Minibinder variants against the GST C-terminal domain of LUC7

The target is the GST C-terminal domain of glutathione S-transferase-like protein LUC7 from Fusarium sp.

Target sequence: DAATSAKIRQWISFFDGEVYPHMLDLVIWRVGIAPFDQSTETKALARLEFALDVLEKHLDGRKWLVGDELTLADLTGASSLLWAFMHIIDASERKRFPSVVAWYLRTIETEEVKEVFGPPNLIDVKRVHE

Starting binder sequence: MTTSEMKELLKRMIEETKKEIEELAEEIDEEGYPKDPEKGAELLALMKKLYALFKAMGRPLSREREEERMRERRLIP

The two are predicted to dock like this:
Amino acid sequence: DAATSAKIRQWISFFDGEVYPHMLDLVIWRVGIAPFDQSTETKALARLEFALDVLEKHLDGRKWLVGDELTLADLTGASSLLWAFMHIIDASERKRFPSVVAWYLRTIETEEVKEVFGPPNLIDVKRVHE
Amino acid sequence: MTTSEMKELLKRMIEETKKEIEELAEEIDEEGYPKDPEKGAELLALMKKLYALFKAMGRPLSREREEERMRERRLIP
Repeated sequence: DAATSAKIRQWISFFDGEVYPHMLDLVIWRVGIAPFDQSTETKALARLEFALDVLEKHLDGRKWLVGDELTLADLTGASSLLWAFMHIIDASERKRFPSVVAWYLRTIETEEVKEVFGPPNLIDVKRVHE
Repeated sequence: MTTSEMKELLKRMIEETKKEIEELAEEIDEEGYPKDPEKGAELLALMKKLYALFKAMGRPLSREREEERMRERRLIP
């Protein structure tokens, strides 16, 4: 269905442009690729949290991002957030976005998907600089 | 190549890429901030490759689910 396909492509674009790059900016100093920069951290966190709020509001009353079944939109979203949940979205942040957390876990714990993603790895307290 | 064969190939590539990331990250972690920019760039490239591989897995997984739905519809009265 063309409308369904358009929604899926819109979500993929959202994750590629509004989630994954900000996640990278937050993760790369935490895993030793780049030095810490406060301005980058502040901006990237604000952008990621904005994206999480968009997701949270959309997922209110929804099991999946588009329609009633798992689609490429959900798989792309979970993929873009893997390291965010591993390094950034700690227990405190997860209390702010319960629908996103439930959806993320639902997606990666789907039988066919969990073979690839492995067990969930959710950080308790994110590393902070100084 | 069948959907199942494509899924297995991508799964293997994902596992190999994860292993490369872990090994390189351990090397960088031992040095702290990378003093060799080529290692930093290599790790970043591997992280981007892994994201692309996860997205590529979406296609065979979507095809398998679509085929299962079609079989279930034949079984539903």

All structures are computed models, and the binding outcomes drawn from them are predictions rather than measurements.

The first candidate applies Y51F+R69E to the starting design, where binder Y51 hydrogen-bonds to target D16 and lies against target Y20, S79 and S80, while binder R69 forms a salt bridge with target E69. The pair is predicted to impair binding and is dropped. The variant cannot be placed reliably on the target. Losing the hydroxyl and setting two negative charges together could each contribute.

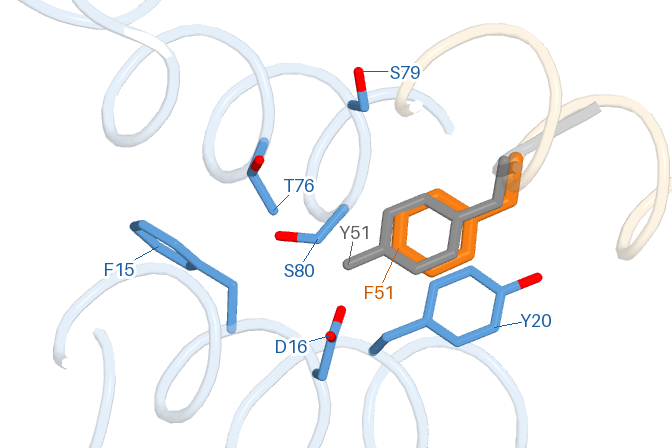
Y51F is shown near target D16, Y20, S79 and S80, with the old side chain gray, the new one orange and target residues blue. These views use one predicted model apiece and draw its polar contacts as dashes; a bond that most other predictions lack is treated as absent in the text.

F54D replaces an aromatic ring on the binder's second helix that contacts target S79, L82, V116 and F117. The expectation is that it weakens binding greatly, so the starting design stays. No dependable bound arrangement emerges. Burying a carboxylate in this largely nonpolar patch is probably costly, as is losing the ring.

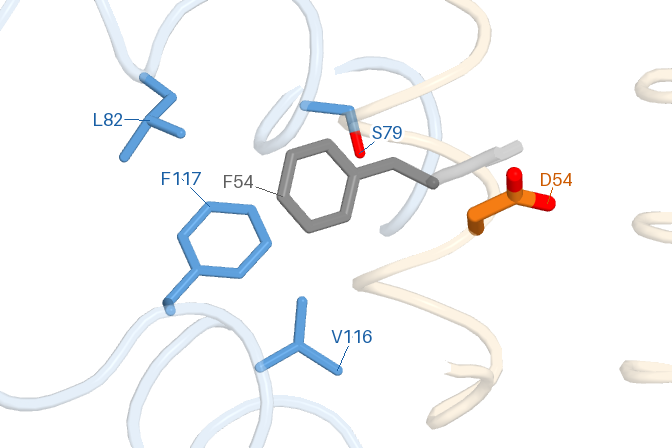
F54D is shown with target S79, L82, V116 and F117.

Y33R+M47D alters binder loop residue Y33, which rests on target I33, A34 and P35, and binder M47, which meets target W83 and hydrogen-bonds through its backbone to target Y20. In predicted binding, the variant is severely impaired, and it is discarded. Its position on the target is uncertain. A charge beside target W83 is a plausible cause, although neither mutation is tested alone.

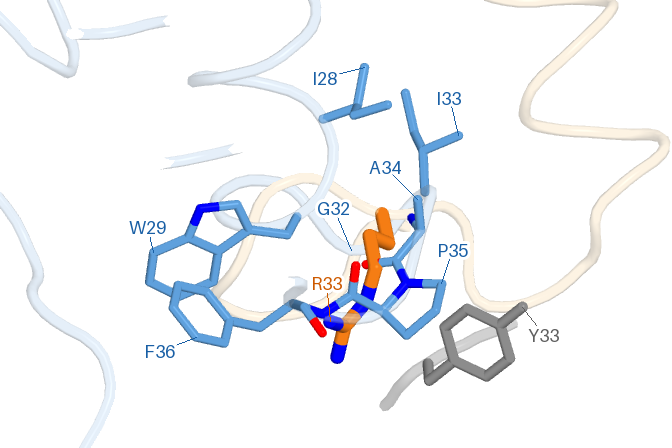
Y33R, laid onto the earlier design's pose, is shown with target I33, A34 and P35.

E15I changes a residue on the binder's first helix that has no consistent target contact. The mutation merits attention because it greatly improves predicted binding, giving the best design so far. Binder I15 lies against target E115 and V116. Binder K11 gains contacts with target V116 and the E112 backbone, and binder Y51 reaches target T76, while binder K7 and F54 lose target E115 and L82, respectively. Isoleucine likely covers nonpolar surface while removing a negative charge near an acidic stretch of the target.

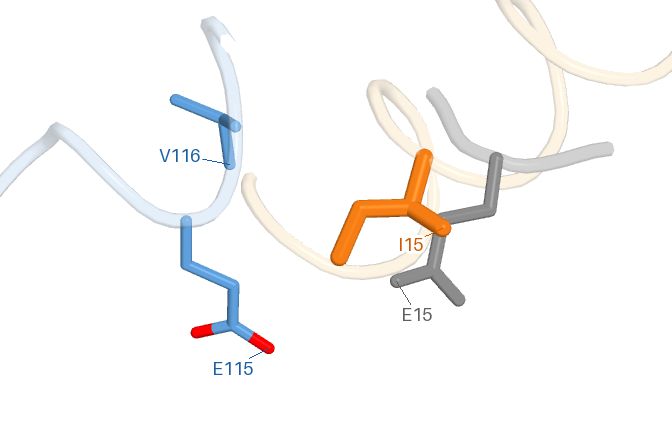
E15I is shown with target E115 and V116.

M57L, made on the E15I design, replaces a second-helix methionine that touches target V113 and V116. It is expected to strengthen binding and is carried forward. Binder L57 contacts target L75 instead. The branched, less flexible leucine may fit this nonpolar surface at a smaller cost in mobility.

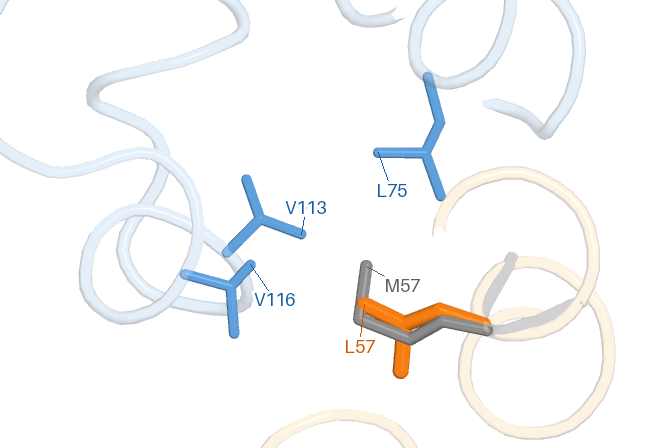
M57L is shown with target L75, V113 and V116.

G32Y adds a ring to a binder loop position that only grazes target G32. Modelled binding is essentially unchanged, and E15I+M57L remains the best design so far. The tyrosine makes the same marginal contact, which suggests that its bulk finds little to engage.

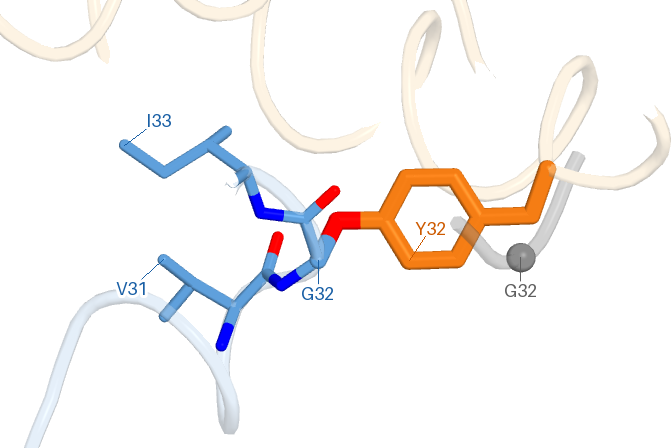
Binder G32Y is shown with target V31, G32 and I33.

I21S+F54S replaces binder I21, which contacts target W83 from the first helix, and binder F54, which contacts target S79, V116 and F117. The pair is predicted to impair binding severely and is rejected. Binder S21 still meets target W83, and binder S54 hydrogen-bonds to target S79 and touches F117. Binder K11 and K18 lose hydrogen bonds to the target backbone, and binder I15 loses target E115, although binder K7 and K11 gain salt bridges. The new polar contacts apparently cannot replace buried nonpolar bulk, consistent with F54D, though the two mutations are not separated.

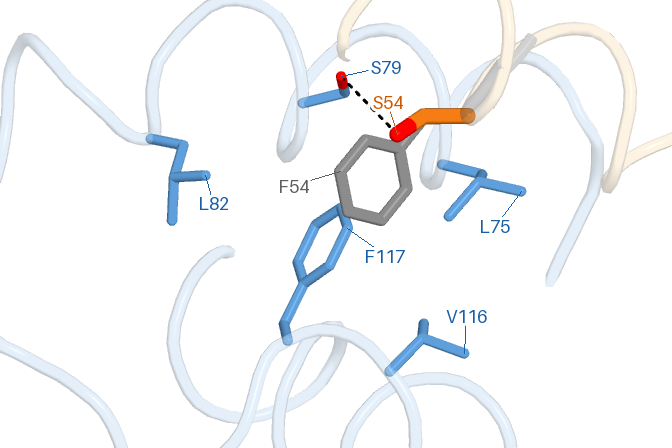
F54S is shown with target S79, L82, V116 and F117.

P34G removes a binder loop proline that rests against target I33. The expectation is that binding stays about the same, and the candidate is not kept. Glycine makes no lasting target contact, so the proline's contact appears dispensable.

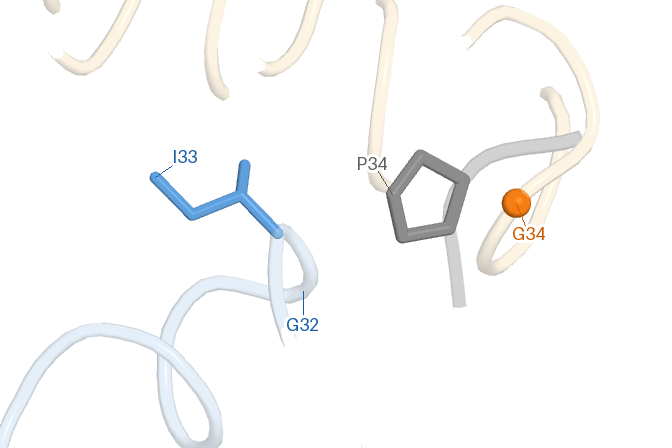
P34G is shown with target G32 and I33.

R65N shortens a second-helix arginine that forms salt bridges with target E69 and E112 and hydrogen-bonds to the backbone of target L70. Predicted binding is impaired, so the arginine stays. Binder N65 only brushes target E69 and L70, probably lacking the reach and positive charge that suit this acidic patch.

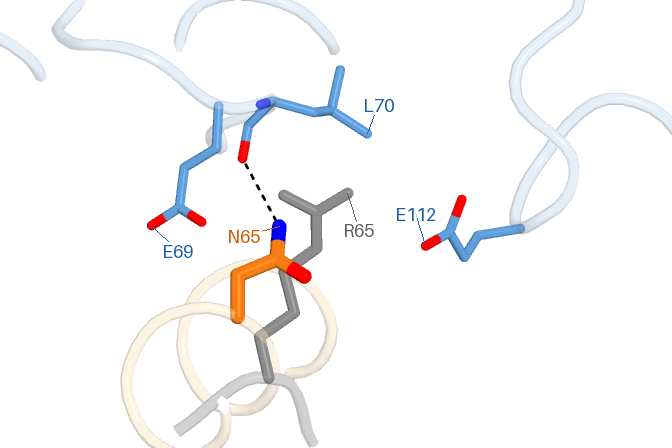
R65N is shown with target E69, L70 and E112.

I15E restores glutamate where binder I15 lies against target E115 and V116. It greatly impairs computed binding, and isoleucine is retained. The glutamate scarcely reaches either residue, and binder R65 loses its salt bridge to target E69, although binder K11 gains one to target E115. This mirrors E15I and supports a preference for a nonpolar side chain over an acidic one here.

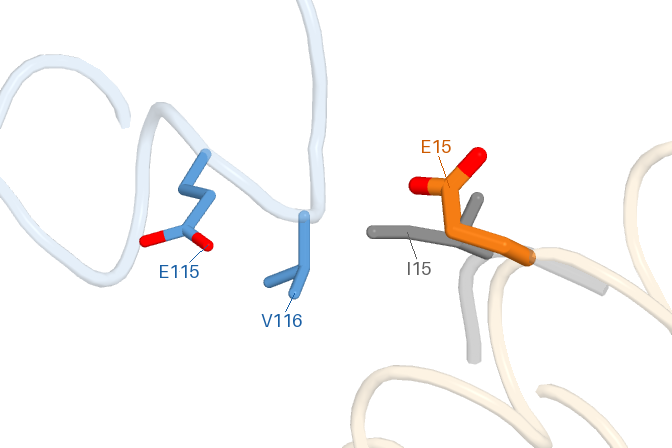
I15E is shown with target E115 and V116.

M47Q places an amide at the second-helix position that contacts target W83 and bonds through its backbone to target Y20. It is expected to leave binding about the same and is not adopted. Binder Q47 keeps both interactions, while target W83 gains binder L43 as a neighbor and loses binder I21 and L50. Being uncharged and similar in length probably lets glutamine stand in for methionine.

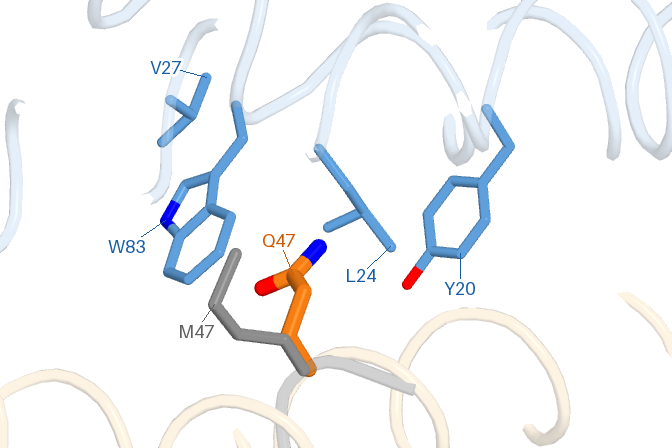
M47Q is shown with target Y20, L24, V27 and W83.

Y33A+L61I alters binder Y33, now against target A34 and P35, and second-helix L61, which skims target L75, E112 and V113. In modelled binding, the variant is about level with the best design so far, which stands. Binder A33 meets target G32, and binder I61 meets target E112. Both positions seem peripheral, although offsetting effects cannot be excluded.

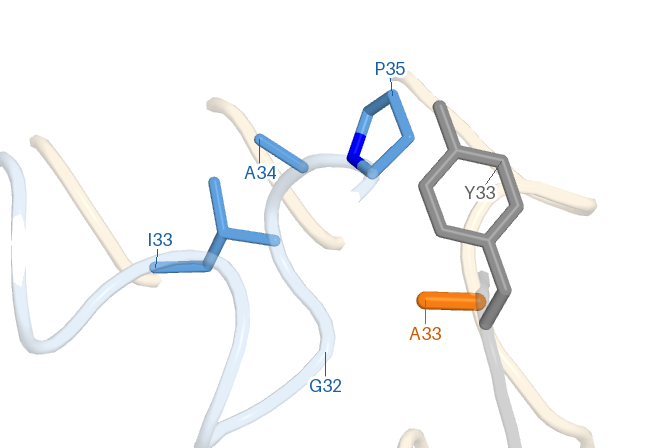
Y33A is shown with target G32, I33, A34 and P35.

Y33S, on its own, removes the same ring from target A34 and P35. It makes little difference to predicted binding and is set aside. Binder S33 has only a glancing contact with target G32, suggesting that the ring contributes little.

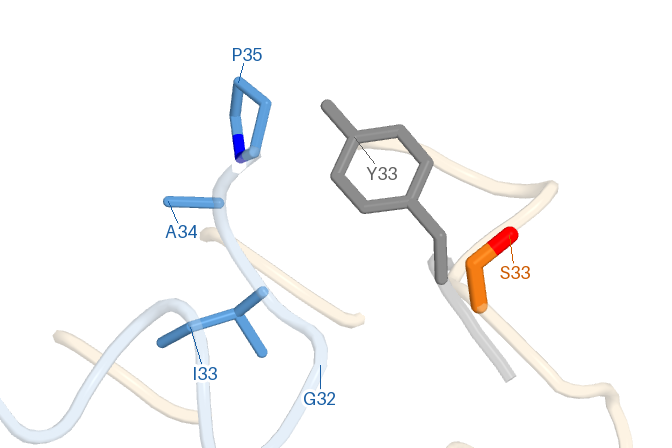
Y33S is shown with target G32, I33, A34 and P35.

P34G+P60T replaces two binder prolines: P34 touches target I33, and P60, in the second helix, has no regular target partner. The pair is expected to strengthen binding and joins the best design so far. Neither new residue holds a target contact, but binder L43, L44 and R59 gain target V31, I33 and L72, respectively, while binder I28 loses target I33. Since P34G alone is neutral, the gain points to P60T or the combination. Removing a helical proline may let the helix settle more favorably.

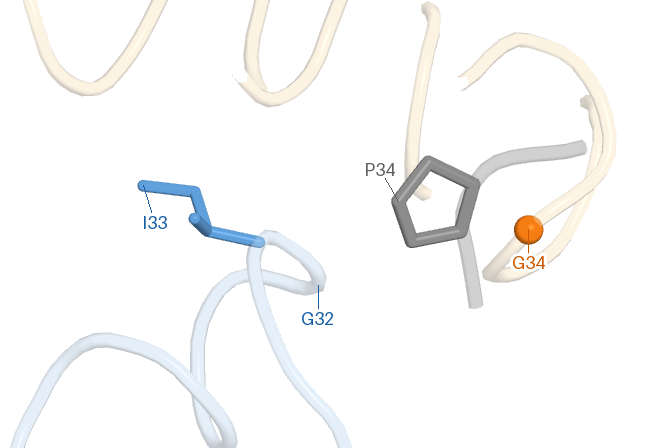
P34G is shown with target G32 and I33.

M47Q is tried again on this background, where binder M47 still engages target Y20 and W83. Predicted binding is essentially unchanged, and methionine stays. Glutamine preserves both interactions, and target W83 again trades binder I21 and L50 for L43, reinforcing the impression that a long neutral side chain suffices.

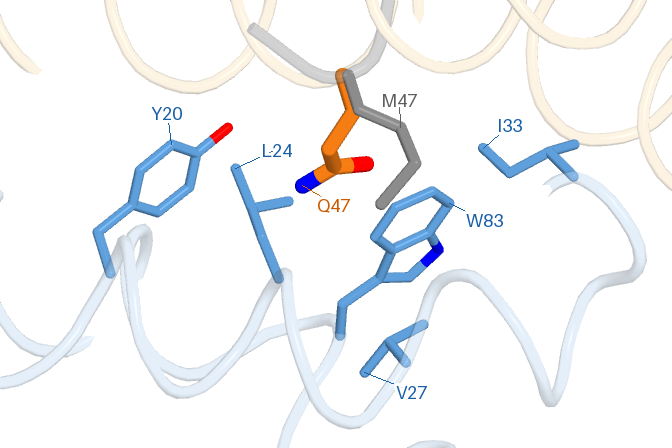
M47Q is shown with target Y20, L24, I33 and W83.

K48G removes a second-helix side chain that lightly contacts target Y20 and L24. It does not appreciably move computed binding and is not kept. The backbone of binder G48 hydrogen-bonds to target Y20, and binder M47 gains target L24, while binder L43 loses target V31. Any benefit may be offset by glycine's low preference for helices.

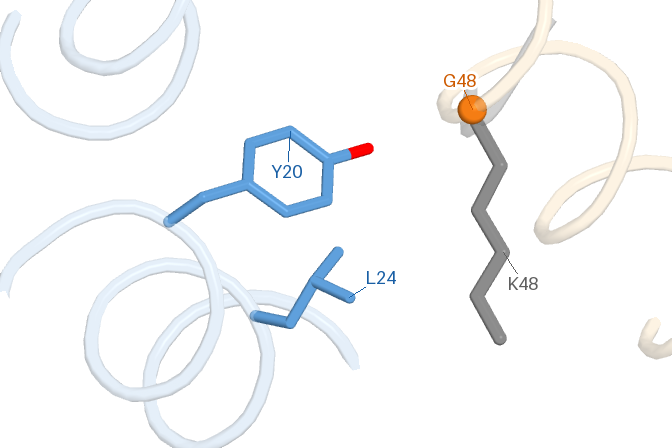
K48G is shown with target Y20 and L24.

L43M+R69K changes two second-helix residues: binder L43 sits against target V31 and I33, and binder R69 pairs with target E69. The expectation is that binding stays much the same, so neither is carried forward. Binder M43 keeps both contacts, whereas binder K69 has no persistent partner. The salt bridge thus seems inessential, though this does not establish that a negative charge there is tolerated.

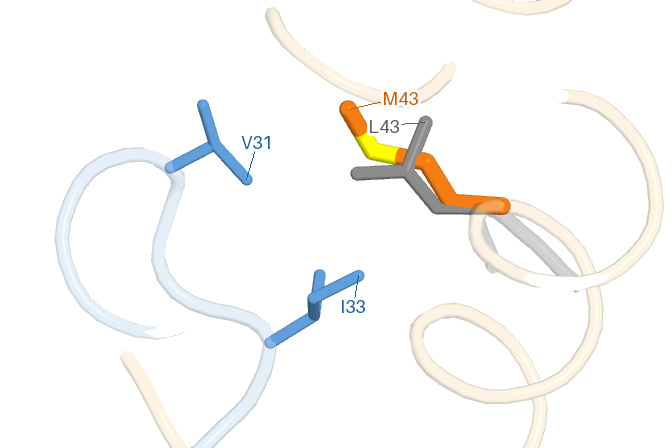
L43M is shown with target V31 and I33.

Y33Q+S62E alters binder Y33, which now contacts target G32, and second-helix S62, which grazes target L72. Modelled binding is about unchanged, and the best design so far stands. Binder Q33 keeps its contact and hydrogen-bonds to the backbone of target A34, while binder E62 rests on target L72 and bonds to its backbone. These bonds may merely replace ones made with water.

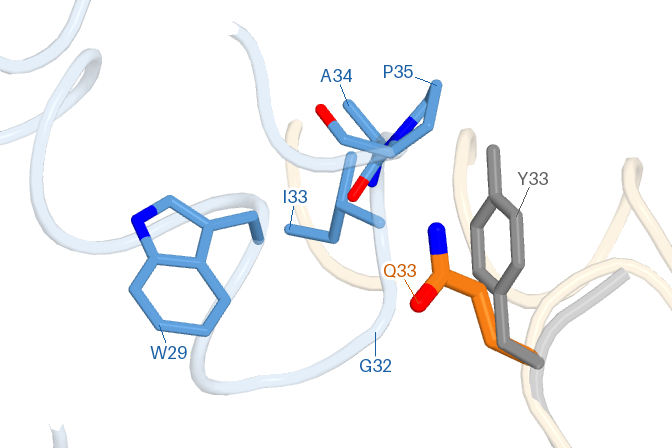
Y33Q is shown with target G32, I33, A34 and P35.

K18M+Y33I replaces first-helix K18, which hydrogen-bonds to the backbone of target V116 and F117, and binder Y33, beside target G32. The pair leaves predicted binding about where it is and is not adopted. Binder M18 contacts target L82 and W83, and binder I33 stays against target G32. New nonpolar contact may compensate for the lost hydrogen bonds.

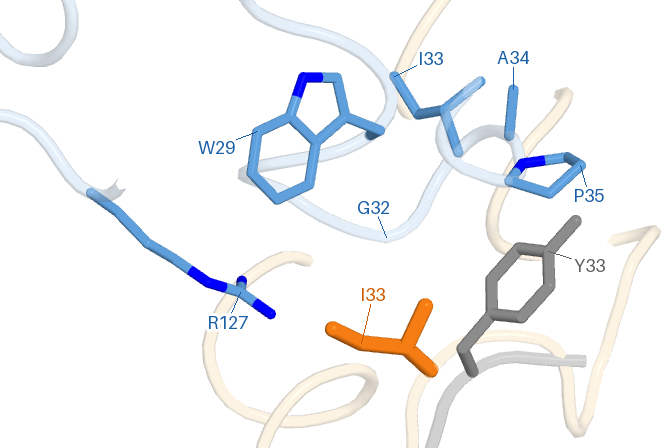
Y33I is shown with target W29, G32, I33, A34 and P35.

The best design overall is E15I+P34G+M57L+P60T, which is predicted to bind far better than the start and has a confidently modelled interface.

Final binder sequence: MTTSEMKELLKRMIIETKKEIEELAEEIDEEGYGKDPEKGAELLALMKKLYALFKALGRTLSREREEERMRERRLIP

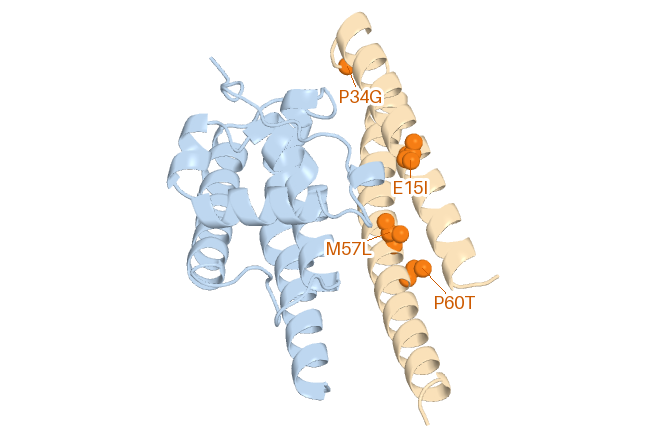
The final complex is shown with the target pale blue, the binder pale orange and side chains that differ from the start as orange spheres.

The predictions favor a binder whose two helices present a nonpolar core to this target. The clearest preferences are isoleucine at binder position 15, against target E115 and V116, and phenylalanine at binder position 54, against target S79, V116 and F117. Leucine is favored over methionine at binder position 57, as is replacing binder prolines 34 and 60 together. Binder I21, M47 and L50 surround target W83, with glutamine tolerated in place of the methionine.

Around that core, the predictions favor a long, positive side chain at binder position 65, near target E69, L70 and E112. Binder Y51 and K55 engage target D16, though neither is tested alone. Binder loop positions 32 and 33 accept substitutions with little predicted gain. The changes to avoid are acidic residues at binder positions 15 and 54, the shortening in R65N, and the combinations I21S+F54S, Y33R+M47D and Y51F+R69E.